The target is the putative ML domain protein from Ixodoidea.

Target sequence: MTKKQCSKPRSCSAFVPRFVQPSSEMNLFHKMLTVLTSTLCQAQQRITFQHCGGSVIQSLIVTPCTSDPCVIPVGTQINITFEVESNQDSNRVLFDPRVTVLGVQLPIPGVKKDACRSGAVFCPVHKGKLFAGTISAYVYNFVPSLTVTTTWKMLGAQGIIACGATNVTVVRK

Starting binder sequence: MKKVSFEMEADEDGNIWRFKVTSPNGKYELIIEFKDKEASMKLYDENGNELSKEEAKKVLELLAKEHEDFFKFLLSILESQ

Modelled complex:
Amino acid sequence: MTKKQCSKPRSCSAFVPRFVQPSSEMNLFHKMLTVLTSTLCQAQQRITFQHCGGSVIQSLIVTPCTSDPCVIPVGTQINITFEVESNQDSNRVLFDPRVTVLGVQLPIPGVKKDACRSGAVFCPVHKGKLFAGTISAYVYNFVPSLTVTTTWKMLGAQGIIACGATNVTVVRK
Amino acid sequence: MKKVSFEMEADEDGNIWRFKVTSPNGKYELIIEFKDKEASMKLYDENGNELSKEEAKKVLELLAKEHEDFFKFLLSILESQ
Repeated sequence: MTKKQCSKPRSCSAFVPRFVQPSSEMNLFHKMLTVLTSTLCQAQQRITFQHCGGSVIQSLIVTPCTSDPCVIPVGTQINITFEVESNQDSNRVLFDPRVTVLGVQLPIPGVKKDACRSGAVFCPVHKGKLFAGTISAYVYNFVPSLTVTTTWKMLGAQGIIACGATNVTVVRK
Repeated sequence: MKKVSFEMEADEDGNIWRFKVTSPNGKYELIIEFKDKEASMKLYDENGNELSKEEAKKVLELLAKEHEDFFKFLLSILESQ
């Protein structure tokens, strides 16, 4: 089991159950608990991006990521955390993520589009109010090593809420 | 010049789980499916028969000569399977 410390100011996922248990079972349970209290630390990276519509994105942070632009191995589960000031009142927030591969624009598979239903965003959003959310995406193993542009568009009832584009490099193995 | 056509299917959560790519001549359909953390690509002829990996490679190589950029990408995916 990994003993882990973040070496930089980063978001860390920690799973730390706390308990006290009296008995001869204490030694085994202590060993299990010691293994379970190891902190998981995933590097996160604030990403520069190009605006492509809607409101100004205040921040865009990718986890795991250690460079700007990100270099992400295949088979990686990523989270994209954002902060945006809404330009509209909307009961709906939909993601429309796209990737441009060799001149062809495709929707990114495996992303739940309805941010309200998925819980990625707490809805409704309100004009002039800052809100945050997290998009989950998976980099499938069959993807070749390449650098692509990804476009992360967010739509409300009255049109584009925000849009940001960034490059990402995918690496095999 | 004919264009590559794309059709996509989404589940009830709006997650795109299937792409269908039709070759410019209409003779071939390429199906890419995503389920959980798995993805697969299969190629079919105009009669609906699934091509072997070697047949699919030959077809994608020919298509890449006419429509180079995108079919080279698809060929790279096929070879990774």

All structures and binding effects described here are computed, not measured, and may be mistaken.

## Variant 1: I16D+S80N

In the starting design, the first reference, binder I16 rests on target P107 and shares a backbone hydrogen bond with G110, while binder S80 hydrogen-bonds to the backbone of target F142. The edits are predicted to make the binder bind worse. The pose shifts, D16 finds no lasting partner, and binder N15 lets go of target G110. N80 keeps the hydrogen bond and adds packing against target F142 and R172, so the likelier cost is the charge replacing a nonpolar contact at position 16.

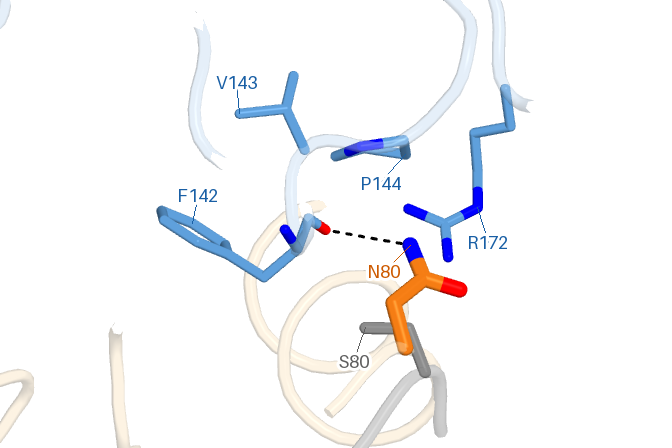
Binder edit S80N, with the old side chain in gray, the new one in orange, and target F142, V143, P144 and R172 in blue. Each close-up shows one of several predicted models, with close polar atoms joined by dashes; the text follows the consensus of the predictions, so the two can differ.

## Variant 2: S40E+F73I

Binder S40 only grazes target F142, whereas F73, on helix 2, lies against target V101, P144 and L146. The predicted call is reduced binding. E40 has no stable contact, and I73 reaches target V101 and L102 but neither P144 nor L146. Isoleucine probably cannot span this hydrophobic patch as an aromatic ring does.

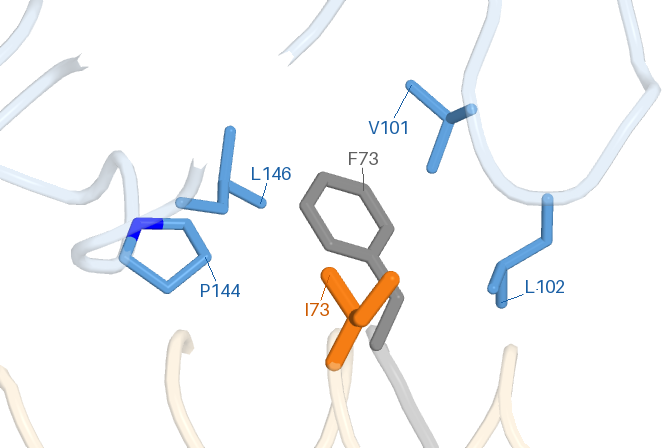
Binder edit F73I with target V101, L102, P144 and L146.

## Variant 3: E38K+S76R

Binder E38, in a loop, brushes target Y140, and S76, on helix 2, sits against target P144. The computed consequence for complex formation is a large loss. The binder cannot be placed reliably, so no contacts explain the result. Crowding by arginine near target P144 and the charge reversal at binder position 38 are both plausible causes.

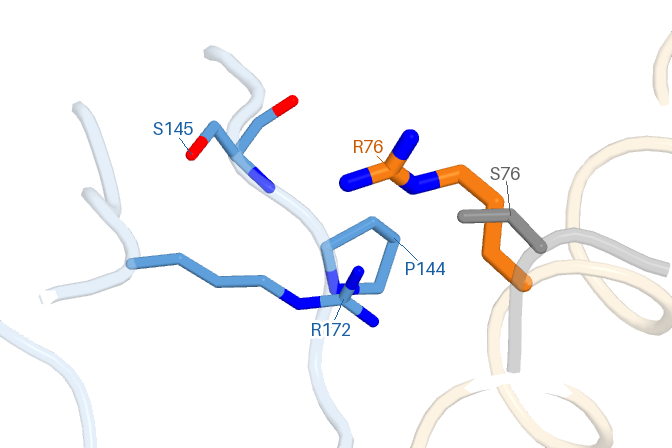
Binder edit S76R, laid onto the reference pose, with target P144, S145 and R172.

## Variant 4: D13L+F34N

Binder D13 touches target K112, shares a backbone hydrogen bond with K113 and forms a salt bridge with R117. Binder F34, on strand 3, contacts target P109, Y140 and F142. The pair makes modelled binding worse. In a shifted pose, L13 touches only target K113, and N34 only P109. Losing the ring that met two target aromatics is a likely cause, although the lost polar bonds may contribute.

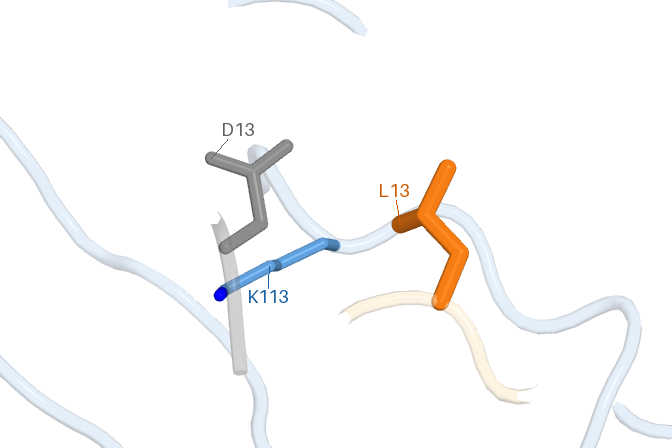
Binder edit D13L with target K113, the old binder laid onto the new pose.

## Variant 5: F34W+E38M

Binder F34 lies among target P109, Y140 and F142, and binder E38 makes glancing contact with Y140. The prediction is sharply reduced binding. No dependable pose emerges from which to read contacts. The indole may be too bulky for the phenylalanine site, or removing the acid at position 38 may matter.

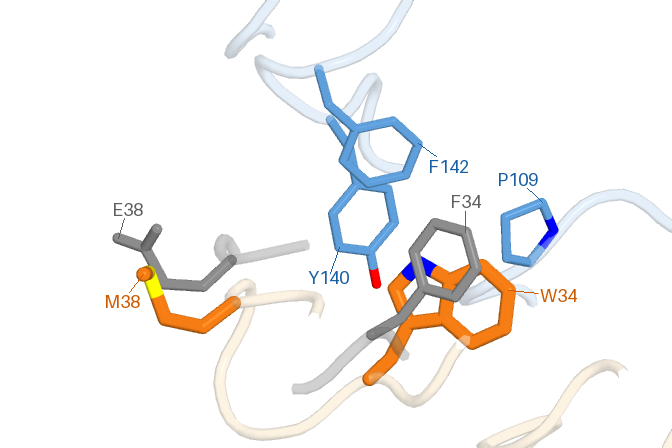
Binder edits F34W+E38M with target P109, Y140 and F142.

## Variant 6: N15D+I16V

Binder N15 hydrogen-bonds to the backbone of target G110 and V111, and its neighbour I16 engages target P107 and G110. For complex formation, the expected result is a loss. Both new residues merely skim the target. Aspartate lacks the amide that can donate to backbone carbonyls, and valine has less reach than isoleucine, so either could loosen this edge of the interface.

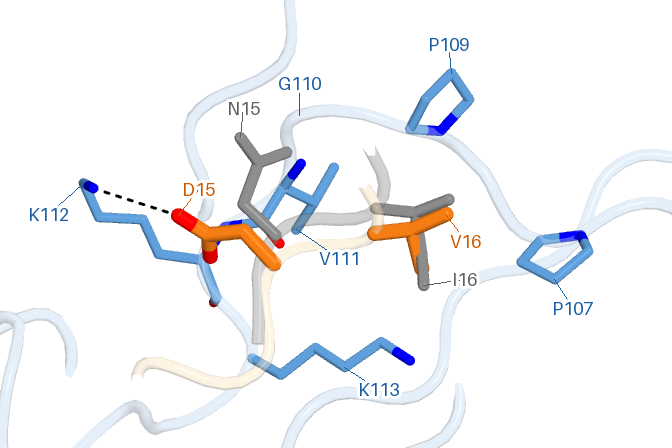
Binder edits N15D+I16V with target P107, P109, G110, V111, K112 and K113.

## Variant 7: I77A+Q81F

Binder I77, on helix 2, leans on target F142, which the terminal Q81 hardly reaches. These edits are predicted to make the binder bind better, and the variant becomes the reference. F81 now lies against target F142, A77 meets target P144, and binder S76 gains a backbone hydrogen bond to target R172, while binder E12 and N15 lose contacts. The edits may cooperate, with a ring taking over F142 as the smaller residue lets the helix settle.

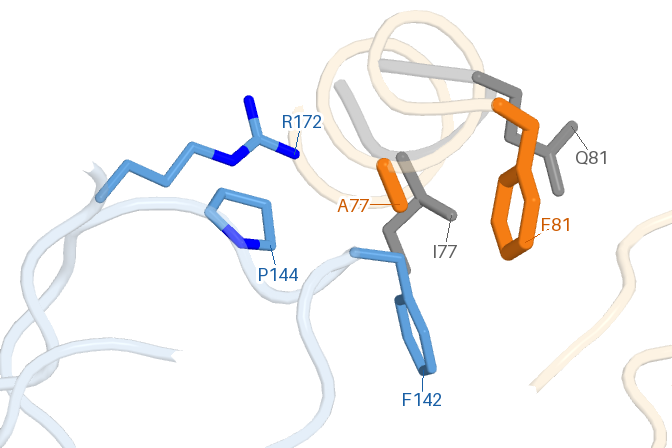
Binder edits I77A+Q81F with target F142, P144 and R172.

## Variant 8: K37Q+F70D

Binder K37 lies along target Y138, and F70, on helix 2, covers target V104 and L106. The predicted effect is to reduce binding. Q37 keeps the Y138 contact and adds a hydrogen bond to target Q77, but D70 only grazes target L102. Replacing a ring with a carboxylate beside aliphatic side chains probably outweighs the added bond.

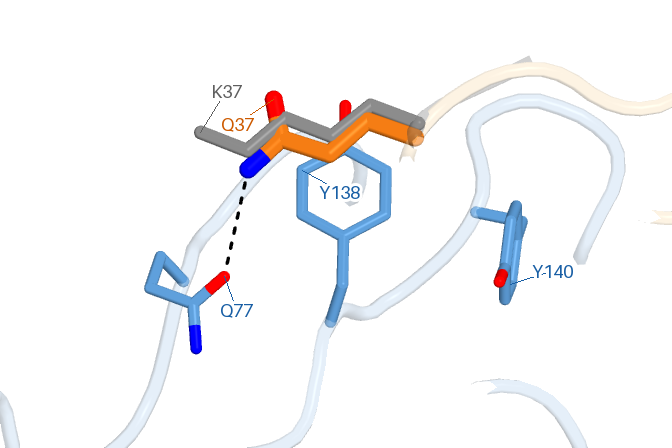
Binder edit K37Q with target Q77, Y138 and Y140.

## Variant 9: K37H+F73Y

Binder K37 contacts target Y138, and binder F73 spans target V101, P144 and L146. Computed complex formation shows essentially no difference, and the reference stands. H37 retains Y138 and hydrogen-bonds to target Q77, while Y73 keeps the phenylalanine's partners and adds target L102. Position 73 seems to accept another aromatic ring, though the extra contacts bring no evident benefit.

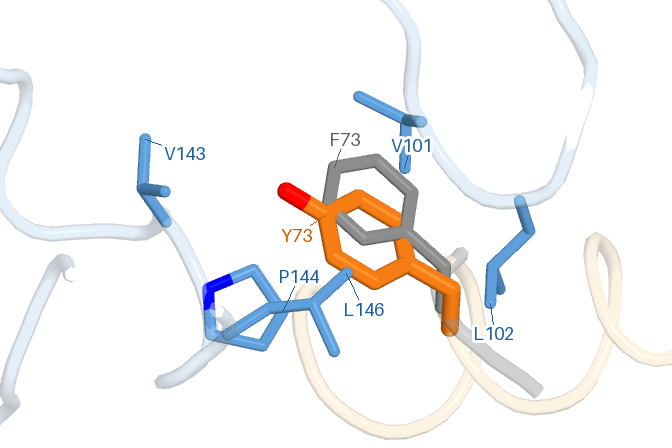
Binder edit F73Y with target V101, L102, V143, P144 and L146.

## Variant 10: F34W+D36V

Binder F34 meets target P109, Y140 and F142, and loop residue D36 makes a backbone hydrogen bond to target Y140. The edits make predicted binding far worse. V36 preserves that bond, but W34 loses target F142, and binder F19 comes off target P109. A second large drop with tryptophan suggests that it fits poorly here, although neither variant tests it alone.

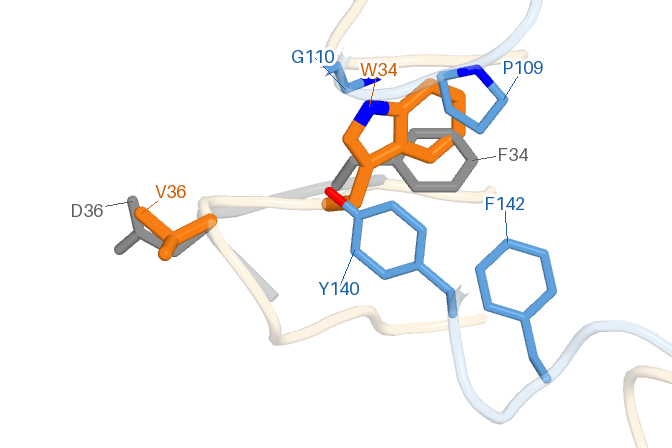
Binder edits F34W+D36V with target P109, G110, Y140 and F142.

## Variant 11: F70L+F81L

Binder F70 rests on target V104 and L106, and binder F81 on target F142. The modelled call is weaker binding. L81 still reaches F142, whereas L70 keeps only a faint contact with target L102. Binder F6 and F73 also lose target V104 and L146, respectively. Hydrophobicity alone appears insufficient at position 70 without the breadth of a ring, though the edit at 81 may share the cost.

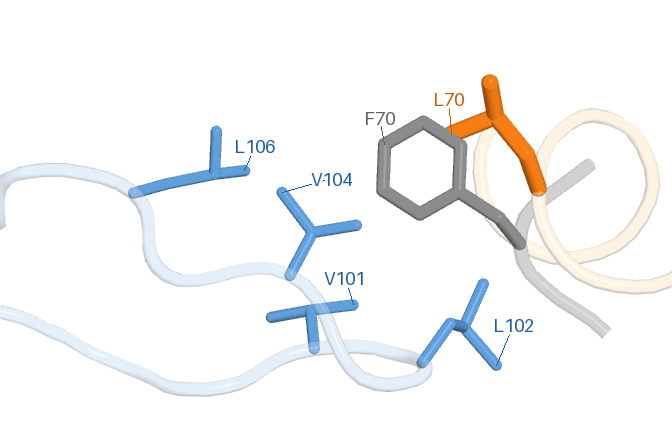
Binder edit F70L with target V101, L102, V104 and L106.

## Variant 12: E38R+A77S

Binder E38 lightly touches target Y140, and binder A77 sits against target P144. The predicted consequence for the complex is a large loss. R38 stays marginal, and S77 leaves P144 to touch target F142 and hydrogen-bond to its backbone; binder F19 loses target P109. These changes hardly explain so large a drop. Every removal of the acid at position 38 has accompanied one, which hints at a role for its charge.

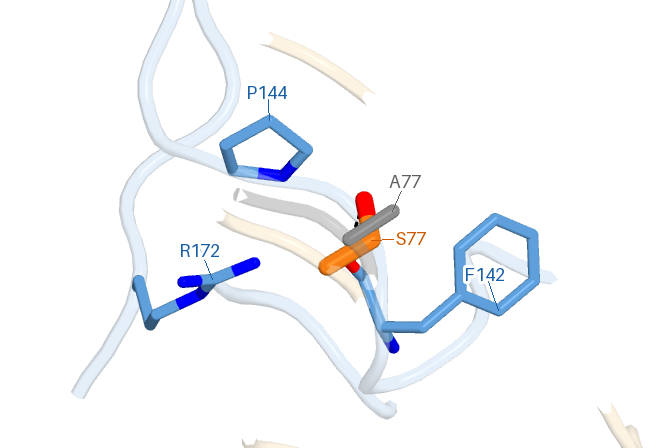
Binder edit A77S with target F142, P144 and R172.

## Variant 13: A39V+D69F

Binder A39, on strand 4, contacts target F142, and D69, on helix 2, just reaches target L102. Together the edits are expected to make binding much worse. V39 touches both target Y140 and F142, and F69 settles on target L102, but binder F70 loses target V104. The added bulk may prop the surfaces apart, although the contacts alone do not account for the size of the effect.

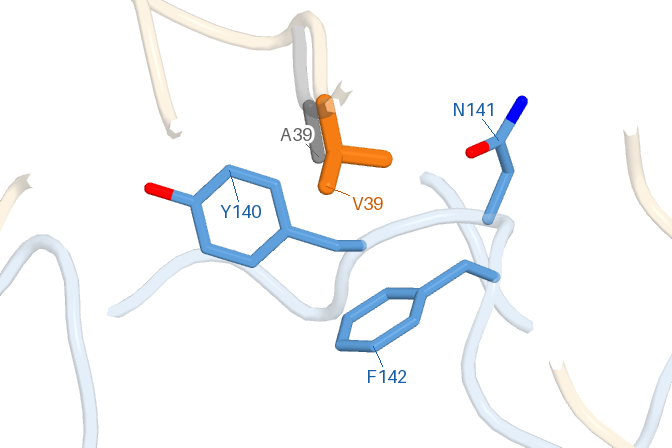
Binder edit A39V with target Y140, N141 and F142.

## Variant 14: I32A+K37F

Binder I32, on strand 3, abuts target F142, and binder K37 lies on target Y138. The computation points to reduced binding. F37 contacts target Q77 and Y138, but A32 has no lasting partner, and binder I16 and A77 lose target P107 and P144, respectively. Shortening I32 probably leaves a gap in the nonpolar surface around F142.

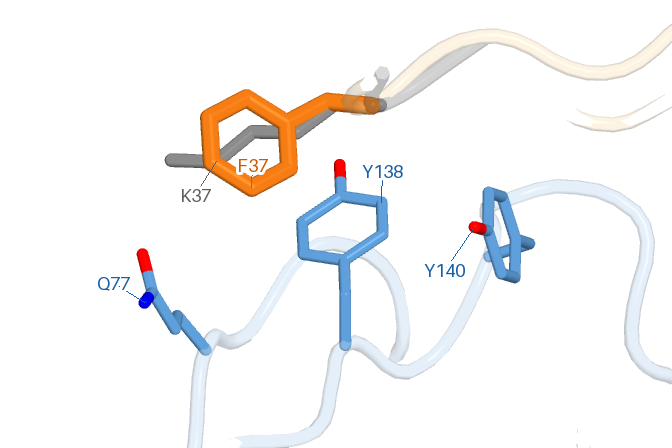
Binder edit K37F with target Q77, Y138 and Y140.

## Variant 15: K37Y+F81M

Binder K37 and F81 contact target Y138 and F142, respectively. The modelled result for complex formation is a loss. Both replacements keep those partners, yet binder I32 parts from target F142, and binder S76 loses its hydrogen bonding to target R172. Flexible methionine may anchor the helix end less well than phenylalanine, though a cost from the ring at position 37 cannot be excluded.

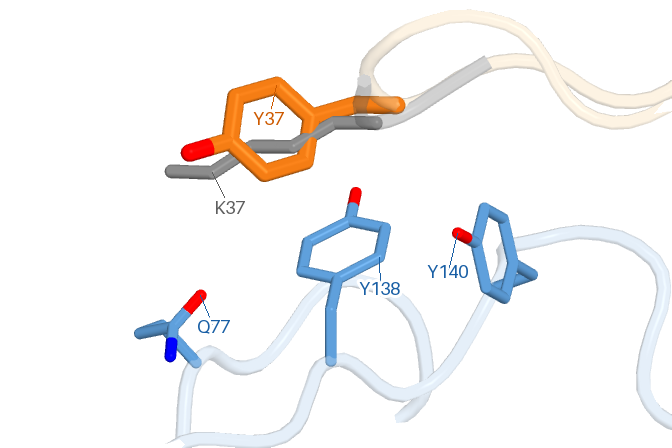
Binder edit K37Y with target Q77, Y138 and Y140.

## Variant 16: K35Y+E38D

Binder K35, on strand 3, has no persistent target contact, and binder E38 grazes target Y140. The edits make predicted binding better, and both join I77A+Q81F in the reference. The backbone hydrogen bond to Y140 passes from binder D36 to Y35, while D38 remains peripheral. Binder I16 regains its backbone bond with target G110, and binder F19 meets target L106. The benefit may come from a better-seated strand and loop that keep their acid at position 38, but the edits cannot be separated.

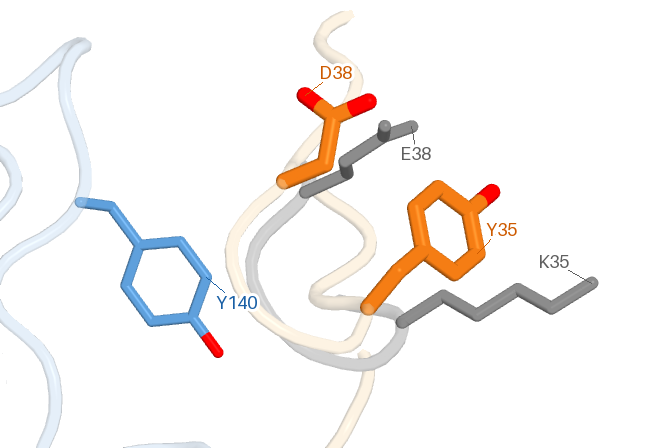
Binder edits K35Y+E38D with target Y140.

## Variant 17: N15V+S80N

In this reference, binder N15 hydrogen-bonds to the backbone of target K113, and binder S80 touches target F142. The predicted call is enhanced binding, and both edits enter the reference. V15 has no stable partner, whereas N80 bonds to the F142 backbone and lies against target F142 and R172. Binder M8 and W17 gain target L106, and binder A10 gains target P107, as other contacts lapse, including the salt bridge from binder D13 to target R117. Both the longer reach of N80 and the repacked strands may help. Since N80 made the same contacts in variant 1, I16D looks the more likely liability there.

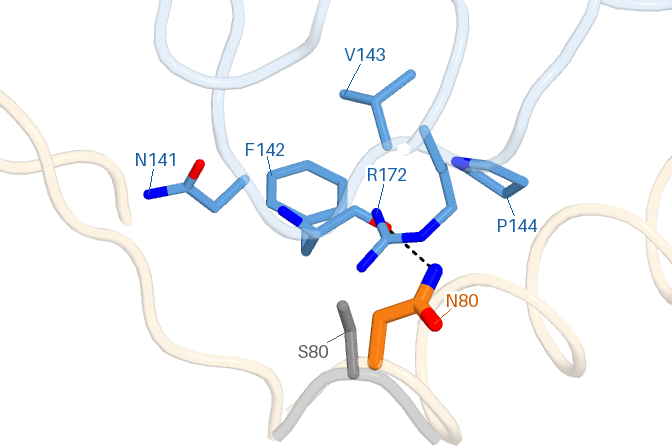
Binder edit S80N with target N141, F142, V143, P144 and R172.

## Variant 18: F6I+D69P

Binder F6, on strand 1, contacts target V104, and binder D69 now rests on target L102. The computed effect on complex formation is no appreciable difference, so neither edit is kept. I6 loses regular contact, P69 stays on L102, and binder A77 leaves target P144. Both edited positions may be peripheral, unless their effects cancel.

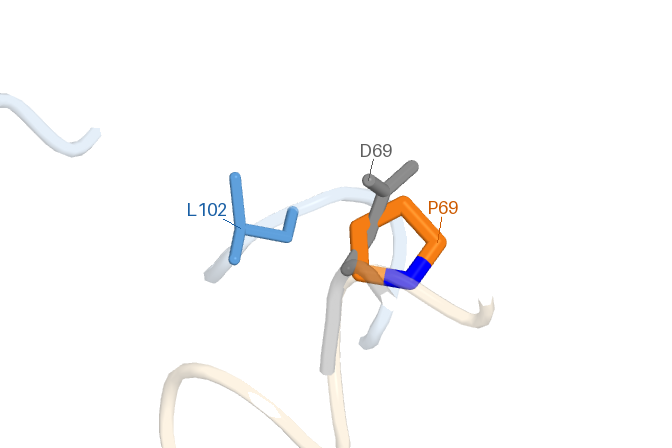
Binder edit D69P with target L102.

## The final design and what the target favors

The best design is variant 17, which carries N15V+K35Y+E38D+I77A+S80N+Q81F. It is predicted to bind far better than the starting design, and its interface is modelled with confidence.

Final binder sequence: MKKVSFEMEADEDGVIWRFKVTSPNGKYELIIEFYDKDASMKLYDENGNELSKEEAKKVLELLAKEHEDFFKFLLSALENF

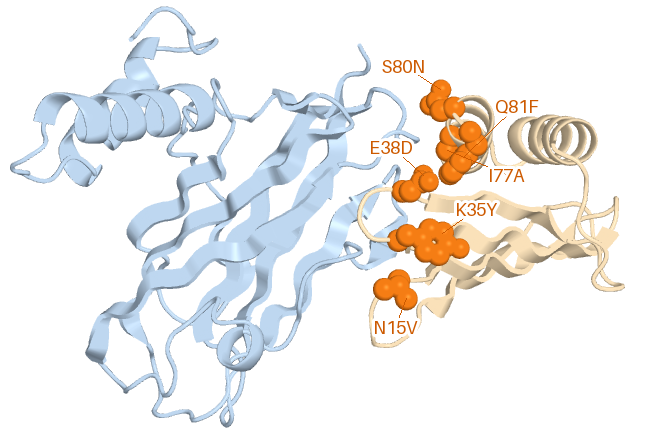
The whole final complex, with the target in pale blue, the binder in pale orange, and side chains that differ from the start as orange spheres.

Because every variant pairs two edits, preferences at single positions are inferences. The predictions favor a binder that covers two largely hydrophobic stretches of the target. The first centres on target F142, flanked by Y140 and P144. Here the favored binder residues are a sizeable aliphatic at 32, phenylalanine at 34 and 81, and alanine at 39 and 77. Asparagine at 80 and the tyrosine residue at 35 add hydrogen bonds, and an acid is favored at 38 despite its minimal contact.

The second stretch runs from target V101 to P109. Binder F70 covers target V101, V104 and L106, and phenylalanine or tyrosine at binder position 73 bridges target V101 to P144 and L146. Binder M8, A10, W17 and F19 supply nonpolar surface along target L106, P107 and P109.

The predictions disfavor smaller side chains at binder positions 32, 34, 70, 73 and 81, tryptophan at 34, aspartate at 16 or 70, and loss of the acid at 38. Added bulk at 39 or 76 and serine at 77 are also suspect. Several polar contacts of binder loop 12–15 appear expendable, and new hydrogen bonds at the rim are not predicted to make up for lost hydrophobic packing.